User: The target is a DUF35 domain-containing protein from Actinomycetes: MLDAVIGGSTYAFGVQLRLTSTAQDGRRTPLLGGAGREAMFQYCPNWGLPHMTPPDQTGARVLAFSKENIHPGDEVRVVIVPPYPQMVGEWTRIVVGDVLPMYEGPRVCGHGRVLWRRGTQLPVPRRDEEMFRAWVLDPSTPAEPD

The starting design is a 71-residue minibinder: MKKKPDKVKVIIEKGDSEVIVEADFKKGKFRSSAKAKEDDEDEVGDLFSIANLIKEELIKKGIPEVKFTLD

Folding the sequences together gives this model.
Amino acid sequence: MLDAVIGGSTYAFGVQLRLTSTAQDGRRTPLLGGAGREAMFQYCPNWGLPHMTPPDQTGARVLAFSKENIHPGDEVRVVIVPPYPQMVGEWTRIVVGDVLPMYEGPRVCGHGRVLWRRGTQLPVPRRDEEMFRAWVLDPSTPAEPD
Amino acid sequence: MKKKPDKVKVIIEKGDSEVIVEADFKKGKFRSSAKAKEDDEDEVGDLFSIANLIKEELIKKGIPEVKFTLD
Repeated sequence: MLDAVIGGSTYAFGVQLRLTSTAQDGRRTPLLGGAGREAMFQYCPNWGLPHMTPPDQTGARVLAFSKENIHPGDEVRVVIVPPYPQMVGEWTRIVVGDVLPMYEGPRVCGHGRVLWRRGTQLPVPRRDEEMFRAWVLDPSTPAEPD
Repeated sequence: MKKKPDKVKVIIEKGDSEVIVEADFKKGKFRSSAKAKEDDEDEVGDLFSIANLIKEELIKKGIPEVKFTLD
């Protein structure tokens, strides 16, 4: 399922995502989310990075959401994974506390605050996938091994 | 040995809406965008996500461009 064009190092980011409310020009309908394996990596938005000039954006797939249906205005936990090895360098600058706009085309439909960053691989190893999913479902669970 | 395209582009047209995602790795232009010609921005957003999934497959297969027209 995950991109296997080129194996290599990437990052996973734990993000507190807030969808923009409909009143503030966000989505009118909810996103379909979930943390199950069948939902994994089905949503592929783009993200703005602090060092990019808007509306420049780059992709990171959502591995999992903490809610099944994410309504405009909701906050959810997500794990995102940049799938393009050529772009990983752009993501190395992203640190805890950064706020990333989430794009669907020209529209900013949410903002994500970075809570953690962890190195991982493409394709994402099963052990990492399970750990990230566990964090999404229970944020007291460590996203990094001790 | 797999070929890696310098530029990858996916175009999806549906009704009056058009979604374009592209990357140009040789020129160092790393962006994806969508264009909408009507007020149904959620539909365009959903198409954008699909186009990104297709783009990843094109990179894997070494295909530089594809266009879909949906009813």

Where do they meet?

Advisor: The binder's first helix lies across a site made mostly of target loops, running from Arg27 and Arg107 past Cys44 to Arg61 and Tyr84. Structures and binding effects here are computed, and none has been checked by experiment. Each design is compared with the reference, the best binder so far.

User: Glu41, in the binder's helix, makes a salt bridge and a backbone hydrogen bond with target Arg107. What does p.Glu41Tyr do?

Advisor: Predicted binding is about the same, so the reference stays. Tyrosine rests against Arg107, perhaps compensating for the lost polar bonds.

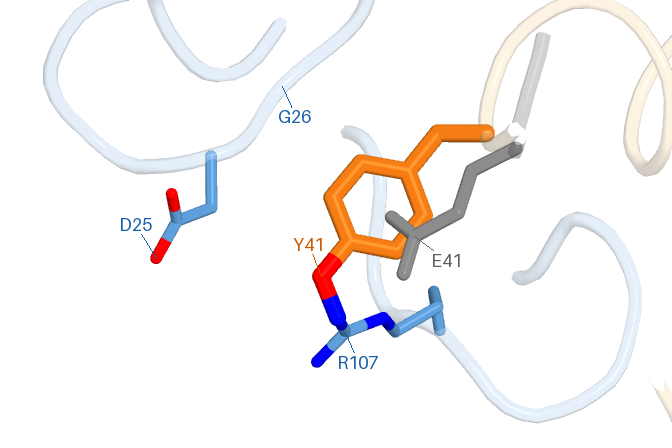
p.Glu41Tyr near target Asp25, Gly26 and Arg107, with the old side chain gray, the new one orange and target residues blue. Throughout, dashed lines are the polar contacts of just the one model drawn; the discussion ignores those that don't recur across predictions.

User: And p.Glu41Ser, at that same contact with Arg107?

Advisor: It is level with the reference by the score and is not kept. Serine only grazes target Arg28 and Arg107, which suggests the salt bridge is dispensable.

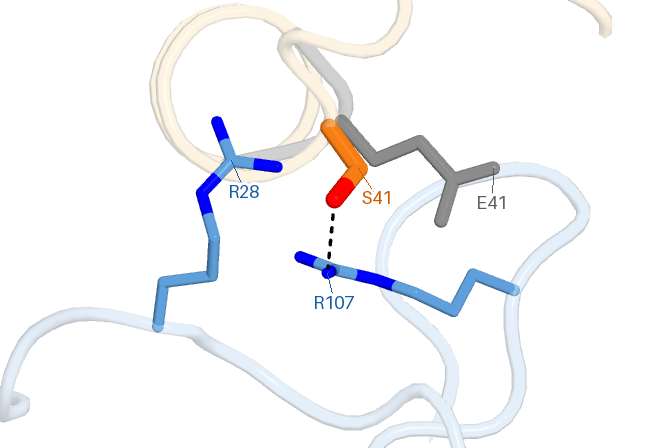
p.Glu41Ser with target Arg28 and Arg107.

User: Further along the helix, Ile59 leans on target Tyr84. How does p.Ile59Val fare?

Advisor: It is predicted to bind better and becomes the reference. Valine touches target Ile6 as well as Tyr84, and binder Phe30 gains a backbone hydrogen bond to target Gln57. The smaller side chain may let the surfaces settle closer.

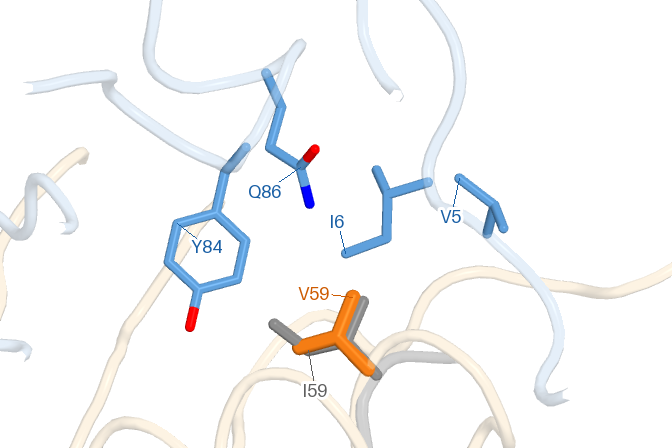
p.Ile59Val among target Val5, Ile6, Tyr84 and Gln86.

User: What about p.Glu41Gln with p.Lys55Asn? Glu41's backbone bonds to target Arg107, and helix residue Lys55 now just brushes target Tyr84.

Advisor: The pair is computed to be favorable, and both carry forward. The binder shifts: Gln41 hardly reaches Arg107, Asn55 sits against Tyr84, and binder Asn52 hydrogen-bonds to that tyrosine. A closer fit there may help, but neither replacement can be credited alone.

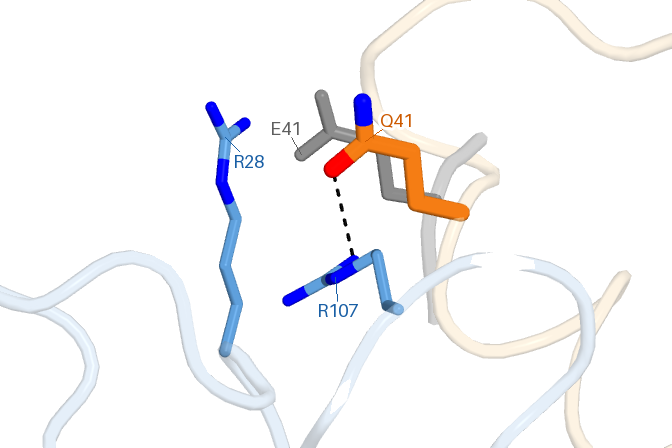
p.Glu41Gln with target Arg28 and Arg107.

User: Val59 contacts target Tyr84 and Pro85, while Lys60 skims target Val5. What happens with p.Val59Ile plus p.Lys60Asp?

Advisor: This is a poorer predicted binder. The pose moves, Ile59 retains only Tyr84, and Asp60 has no lasting contact. That fits the earlier preference for valine, although aspartate may share the blame.

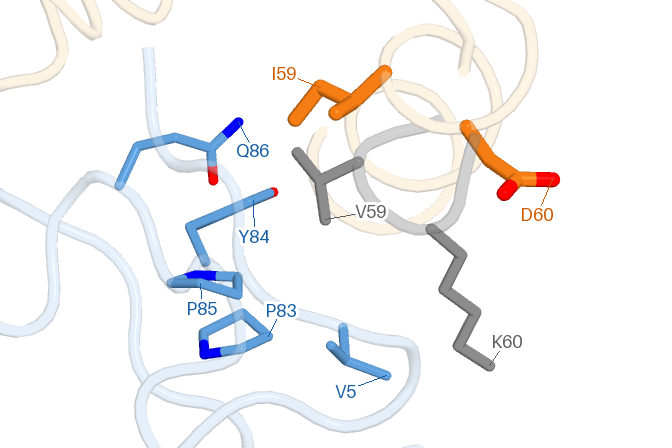
p.Val59Ile and p.Lys60Asp near target Val5, Tyr84 and Pro85.

User: In the binder's loop, Glu65 hydrogen-bonds to target Thr58 and lies against Tyr84. What of p.Glu65Leu?

Advisor: It is predicted to bind worse. The binder moves, and leucine scarcely meets Tyr84. Its hydrocarbon side chain cannot bond to Thr58, a likely cause.

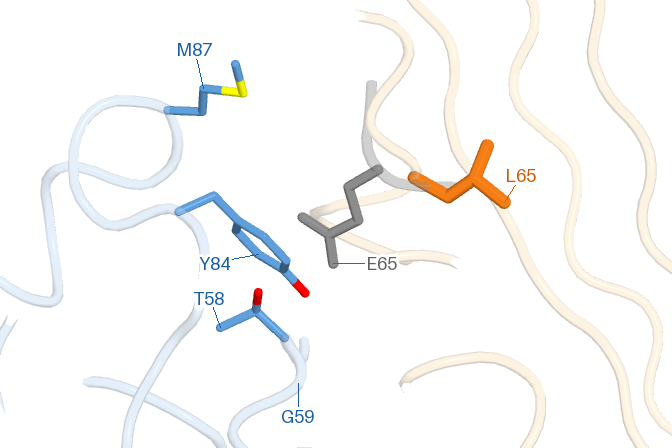
p.Glu65Leu with target Thr58, Gly59, Tyr84 and Met87.

User: Helix residue Glu56 touches target Pro83 and forms a salt bridge with Arg61. How does p.Glu56Asp compare?

Advisor: It is inferior by the score. Aspartate keeps both partners, but binder Asn52 loses its hydrogen bonds to target Tyr84. Possibly the shorter side chain holds the helix in a less suitable position.

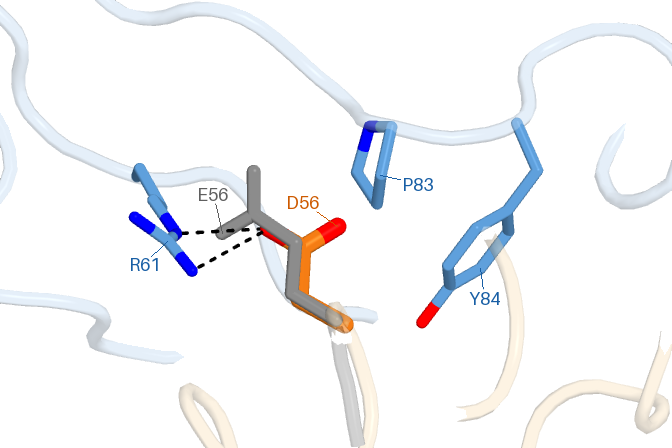
p.Glu56Asp with target Arg61, Pro83 and Tyr84.

User: Lys4, in the binder's opening loop, has no stable target contact. What does p.Lys4Pro do?

Advisor: It is predicted to bind far better and is the new reference. Proline makes no stable contact either, but binder Phe68 moves from target Asn46 onto Gln57, Gly105 and Pro106. Proline may restrain the backbone, though the contacts leave the mechanism unclear.

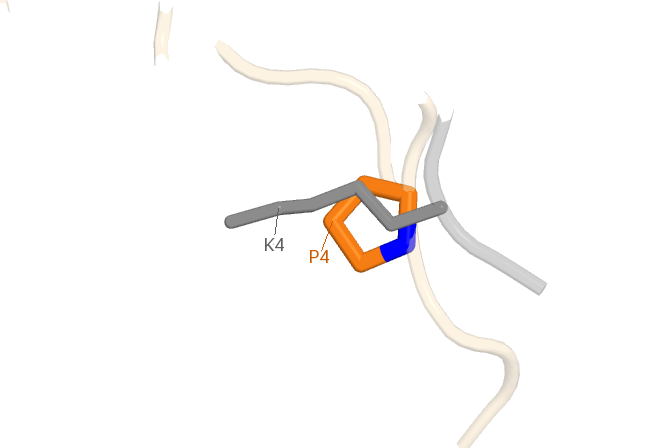
p.Lys4Pro, with no target residue close enough to draw.

User: Ser32, in the binder's third strand, also lacks a regular partner. And p.Ser32Pro?

Advisor: That is computed to be strongly unfavorable. Pro32 finds no partner either. Proline lacks the amide hydrogen used in strand pairing, so it may disturb the binder's fold.

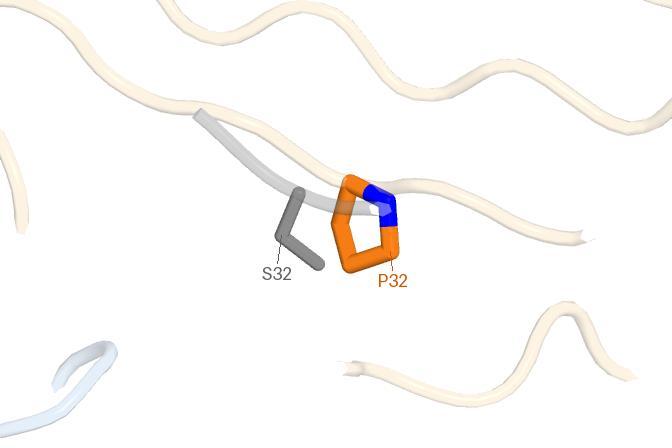
p.Ser32Pro, with no target residue close enough to draw.

User: Ile50 is in the helix but does not consistently touch the target. What about p.Ile50Leu?

Advisor: Predicted binding hardly changes, and the reference stands. Leucine also stays clear, and its similar size and hydrophobicity probably make it an easy substitute.

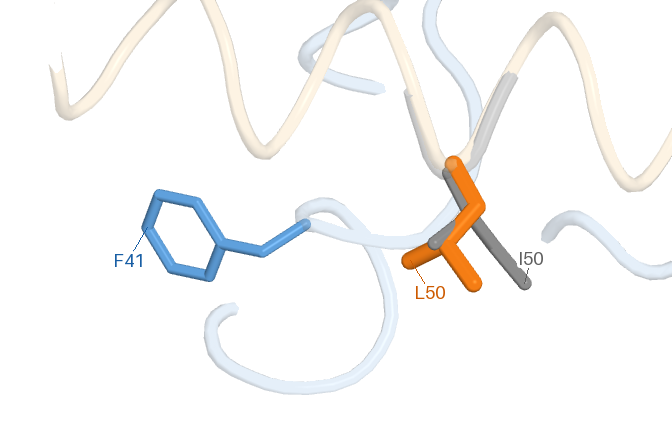
p.Ile50Leu near target Phe41.

User: In the current reference, Gln41's backbone bonds to target Arg107. How does p.Gln41Leu do?

Advisor: The two designs are about even by the score, so glutamine stays. Leucine keeps the bond and adds contact with Arg107. A backbone bond needs no particular side chain, which may contribute to this tolerance.

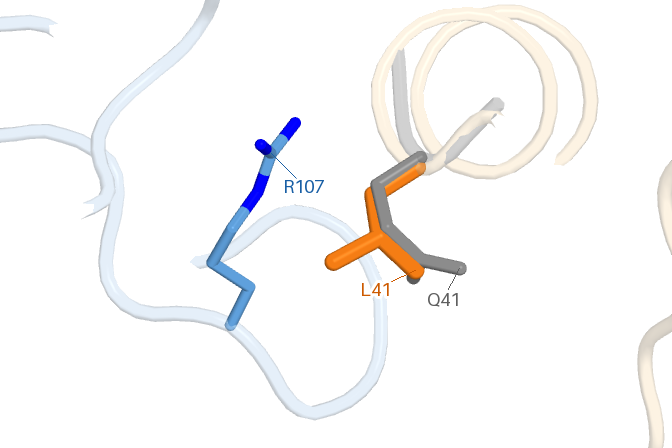
p.Gln41Leu with target Arg107.

User: Loop residue Phe68 lies on target Gln57, Gly105 and Pro106. What comes of p.Phe68Ile?

Advisor: A poorer predicted binder results. Isoleucine merely brushes target Asn46, and binder Glu65 loses its bond to target Gly59. A flat ring probably covers this glycine and proline surface better than a branched chain.

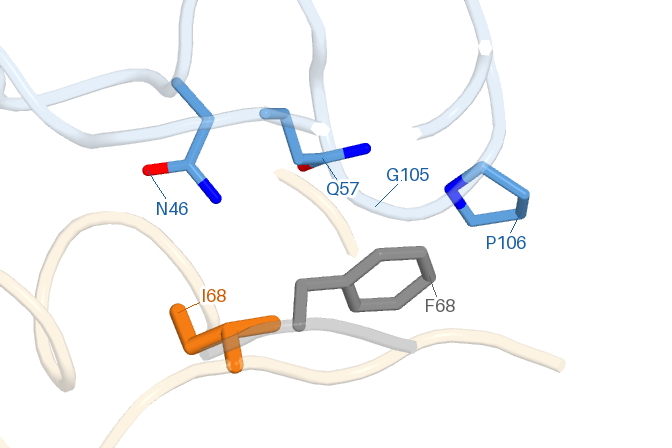
p.Phe68Ile with target Asn46, Gln57, Gly105 and Pro106.

User: Asn55 rests on target Tyr84. What about p.Asn55Asp?

Advisor: It is predicted to bind much worse. Aspartate has almost no contact with Tyr84, and binder Glu65 again loses its bond to target Gly59. The shape is nearly the same, so the likely problem is a negative charge beside the aromatic ring and Glu65.

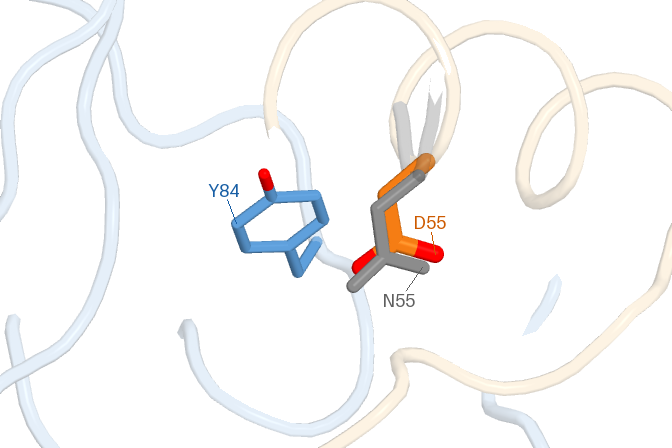
p.Asn55Asp with target Tyr84.

User: Glu65 now touches target Thr58 and Tyr84, and hydrogen-bonds to Thr58 and the Gly59 backbone. How does p.Glu65Ile fare?

Advisor: It is far inferior by the score. Isoleucine has no lasting contact, and the binder shifts, taking its Asn55 off target Tyr84. Those hydrogen bonds appear to anchor the pose.

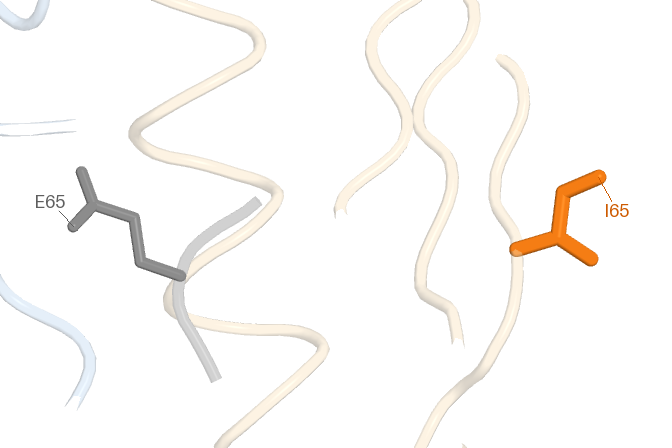
p.Glu65Ile, with the old binder laid onto the new pose and no target residue close enough to draw.

User: What does p.Glu56Arg do, given Glu56's salt bridge to target Arg61 and contact with Pro83?

Advisor: It is computed to be roughly neutral and is not adopted. Arginine lies against both residues despite sharing Arg61's charge. Together with the aspartate result, this suggests length matters more here than charge.

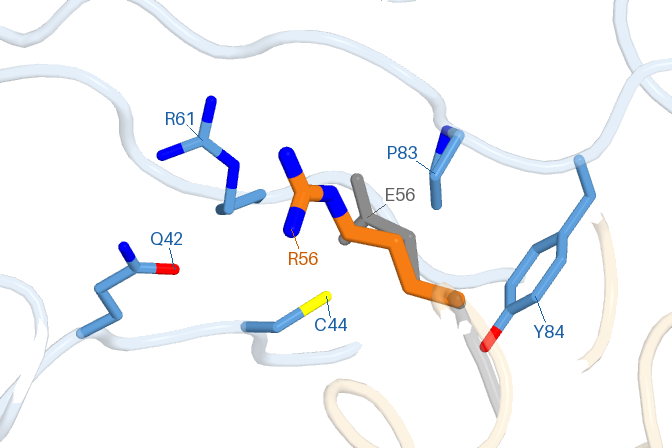
p.Glu56Arg with target Arg61, Pro83 and Tyr84.

User: Neither strand residue Lys29 nor helix residue Ile54 holds a target contact. What about p.Lys29Thr with p.Ile54Val?

Advisor: The design is a much poorer predicted binder. Neither new residue engages the target, yet binder Glu65 loses its bonds to target Thr58 and Gly59. The effect seems indirect, and this pair cannot show which replacement is responsible.

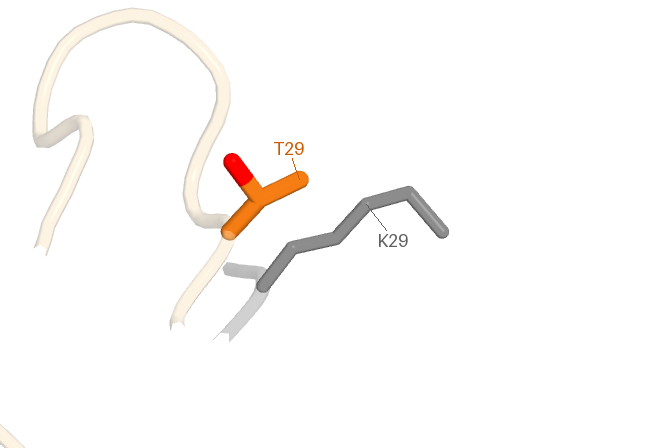
p.Lys29Thr, with no target residue close enough to draw.

User: Glu65 bonds to target Thr58 and Gly59, and nearby Lys67 grazes target Met87. How do p.Glu65Gln and p.Lys67Val do together?

Advisor: They are computed to be highly unfavorable. Gln65 keeps only its contact with target Tyr84, Val67 has no stable partner, and binder Phe68 leaves target Gln57 and Gly105. A neutral amide may be an inadequate substitute for the carboxylate, but valine could also contribute.

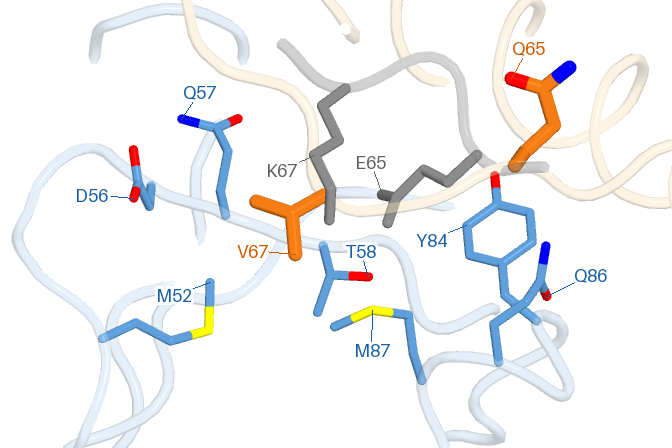
p.Glu65Gln and p.Lys67Val near target Gln57, Thr58, Tyr84 and Met87.

User: And p.Glu65Lys, at that same link to Thr58 and Gly59?

Advisor: Predicted binding is far worse. Lysine makes no lasting contact, and the pose shifts much as with isoleucine. Its ammonium group cannot accept hydrogen bonds, which probably rules out glutamate's role.

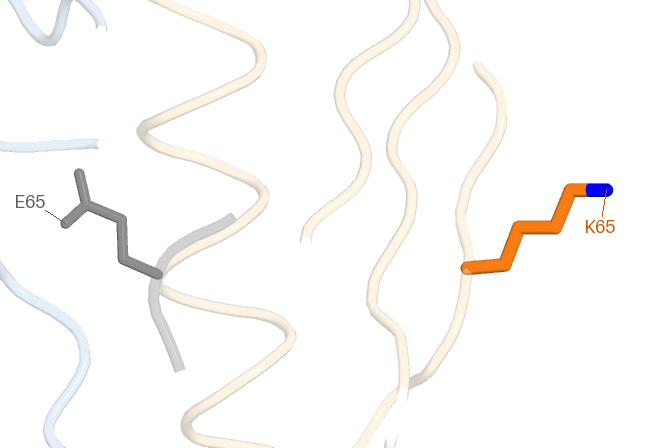
p.Glu65Lys, with the old binder laid onto the new pose and no target residue close enough to draw.

User: What about p.Lys29Thr with p.Gln41Leu? Lys29 has no regular partner, and Gln41's backbone bonds to target Arg107.

Advisor: The combination is far inferior by the score. Leu41 keeps its bond and touches Arg107, while Thr29 stays off the target and binder Glu65 loses its bond to target Gly59. Since leucine alone is neutral, p.Lys29Thr is the likely cause, though the contacts do not reveal how.

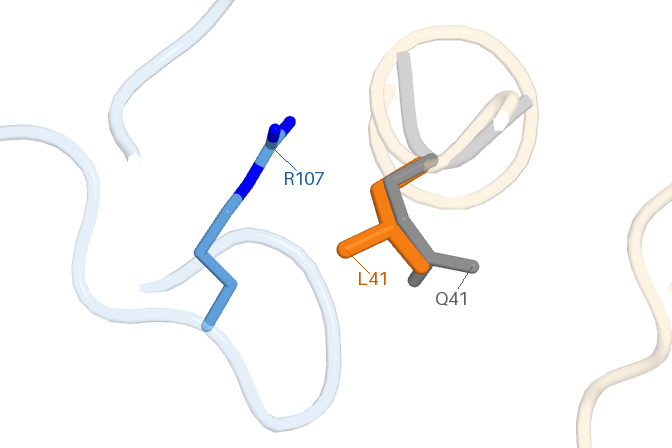
p.Gln41Leu with target Arg107.

User: Which design is best overall?

Advisor: The one carrying p.Lys4Pro, p.Glu41Gln, p.Lys55Asn and p.Ile59Val. It is predicted to bind far better than the start, with a confidently modeled interface.

Its sequence is: MKKPPDKVKVIIEKGDSEVIVEADFKKGKFRSSAKAKEDDQDEVGDLFSIANLINEELVKKGIPEVKFTLD

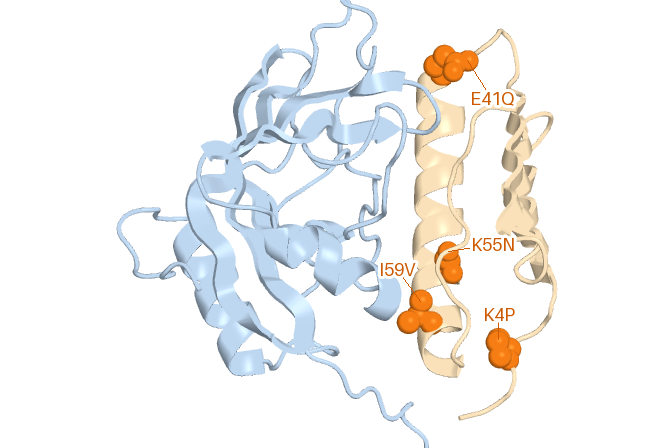
The final complex, with the target pale blue, the binder pale orange and side chains that differ from the start as orange spheres.

User: What does this target want from a binder?

Advisor: The predictions favor a glutamate at binder position 65, accepting hydrogen bonds from target Thr58 and Gly59, and an aromatic ring at 68 over target Gly105 and Pro106. Around target Tyr84, they favor neutral asparagine at 55 and compact valine at 59. Position 56 seems to need a long side chain beside target Arg61, whereas 41 tolerates varied chemistry.

Binder Asp42 and Asp46 pair with target Arg107 and Arg27, and binder Ser49 and Asn52 bond to the backbone of target Cys44, though no replacement tests their importance.

Away from the interface, the predictions favor proline at binder position 4 and keeping Lys29. They argue against proline at 32, aspartate at 55 or 56, isoleucine at 68, and a hydrophobic or positive side chain at 65.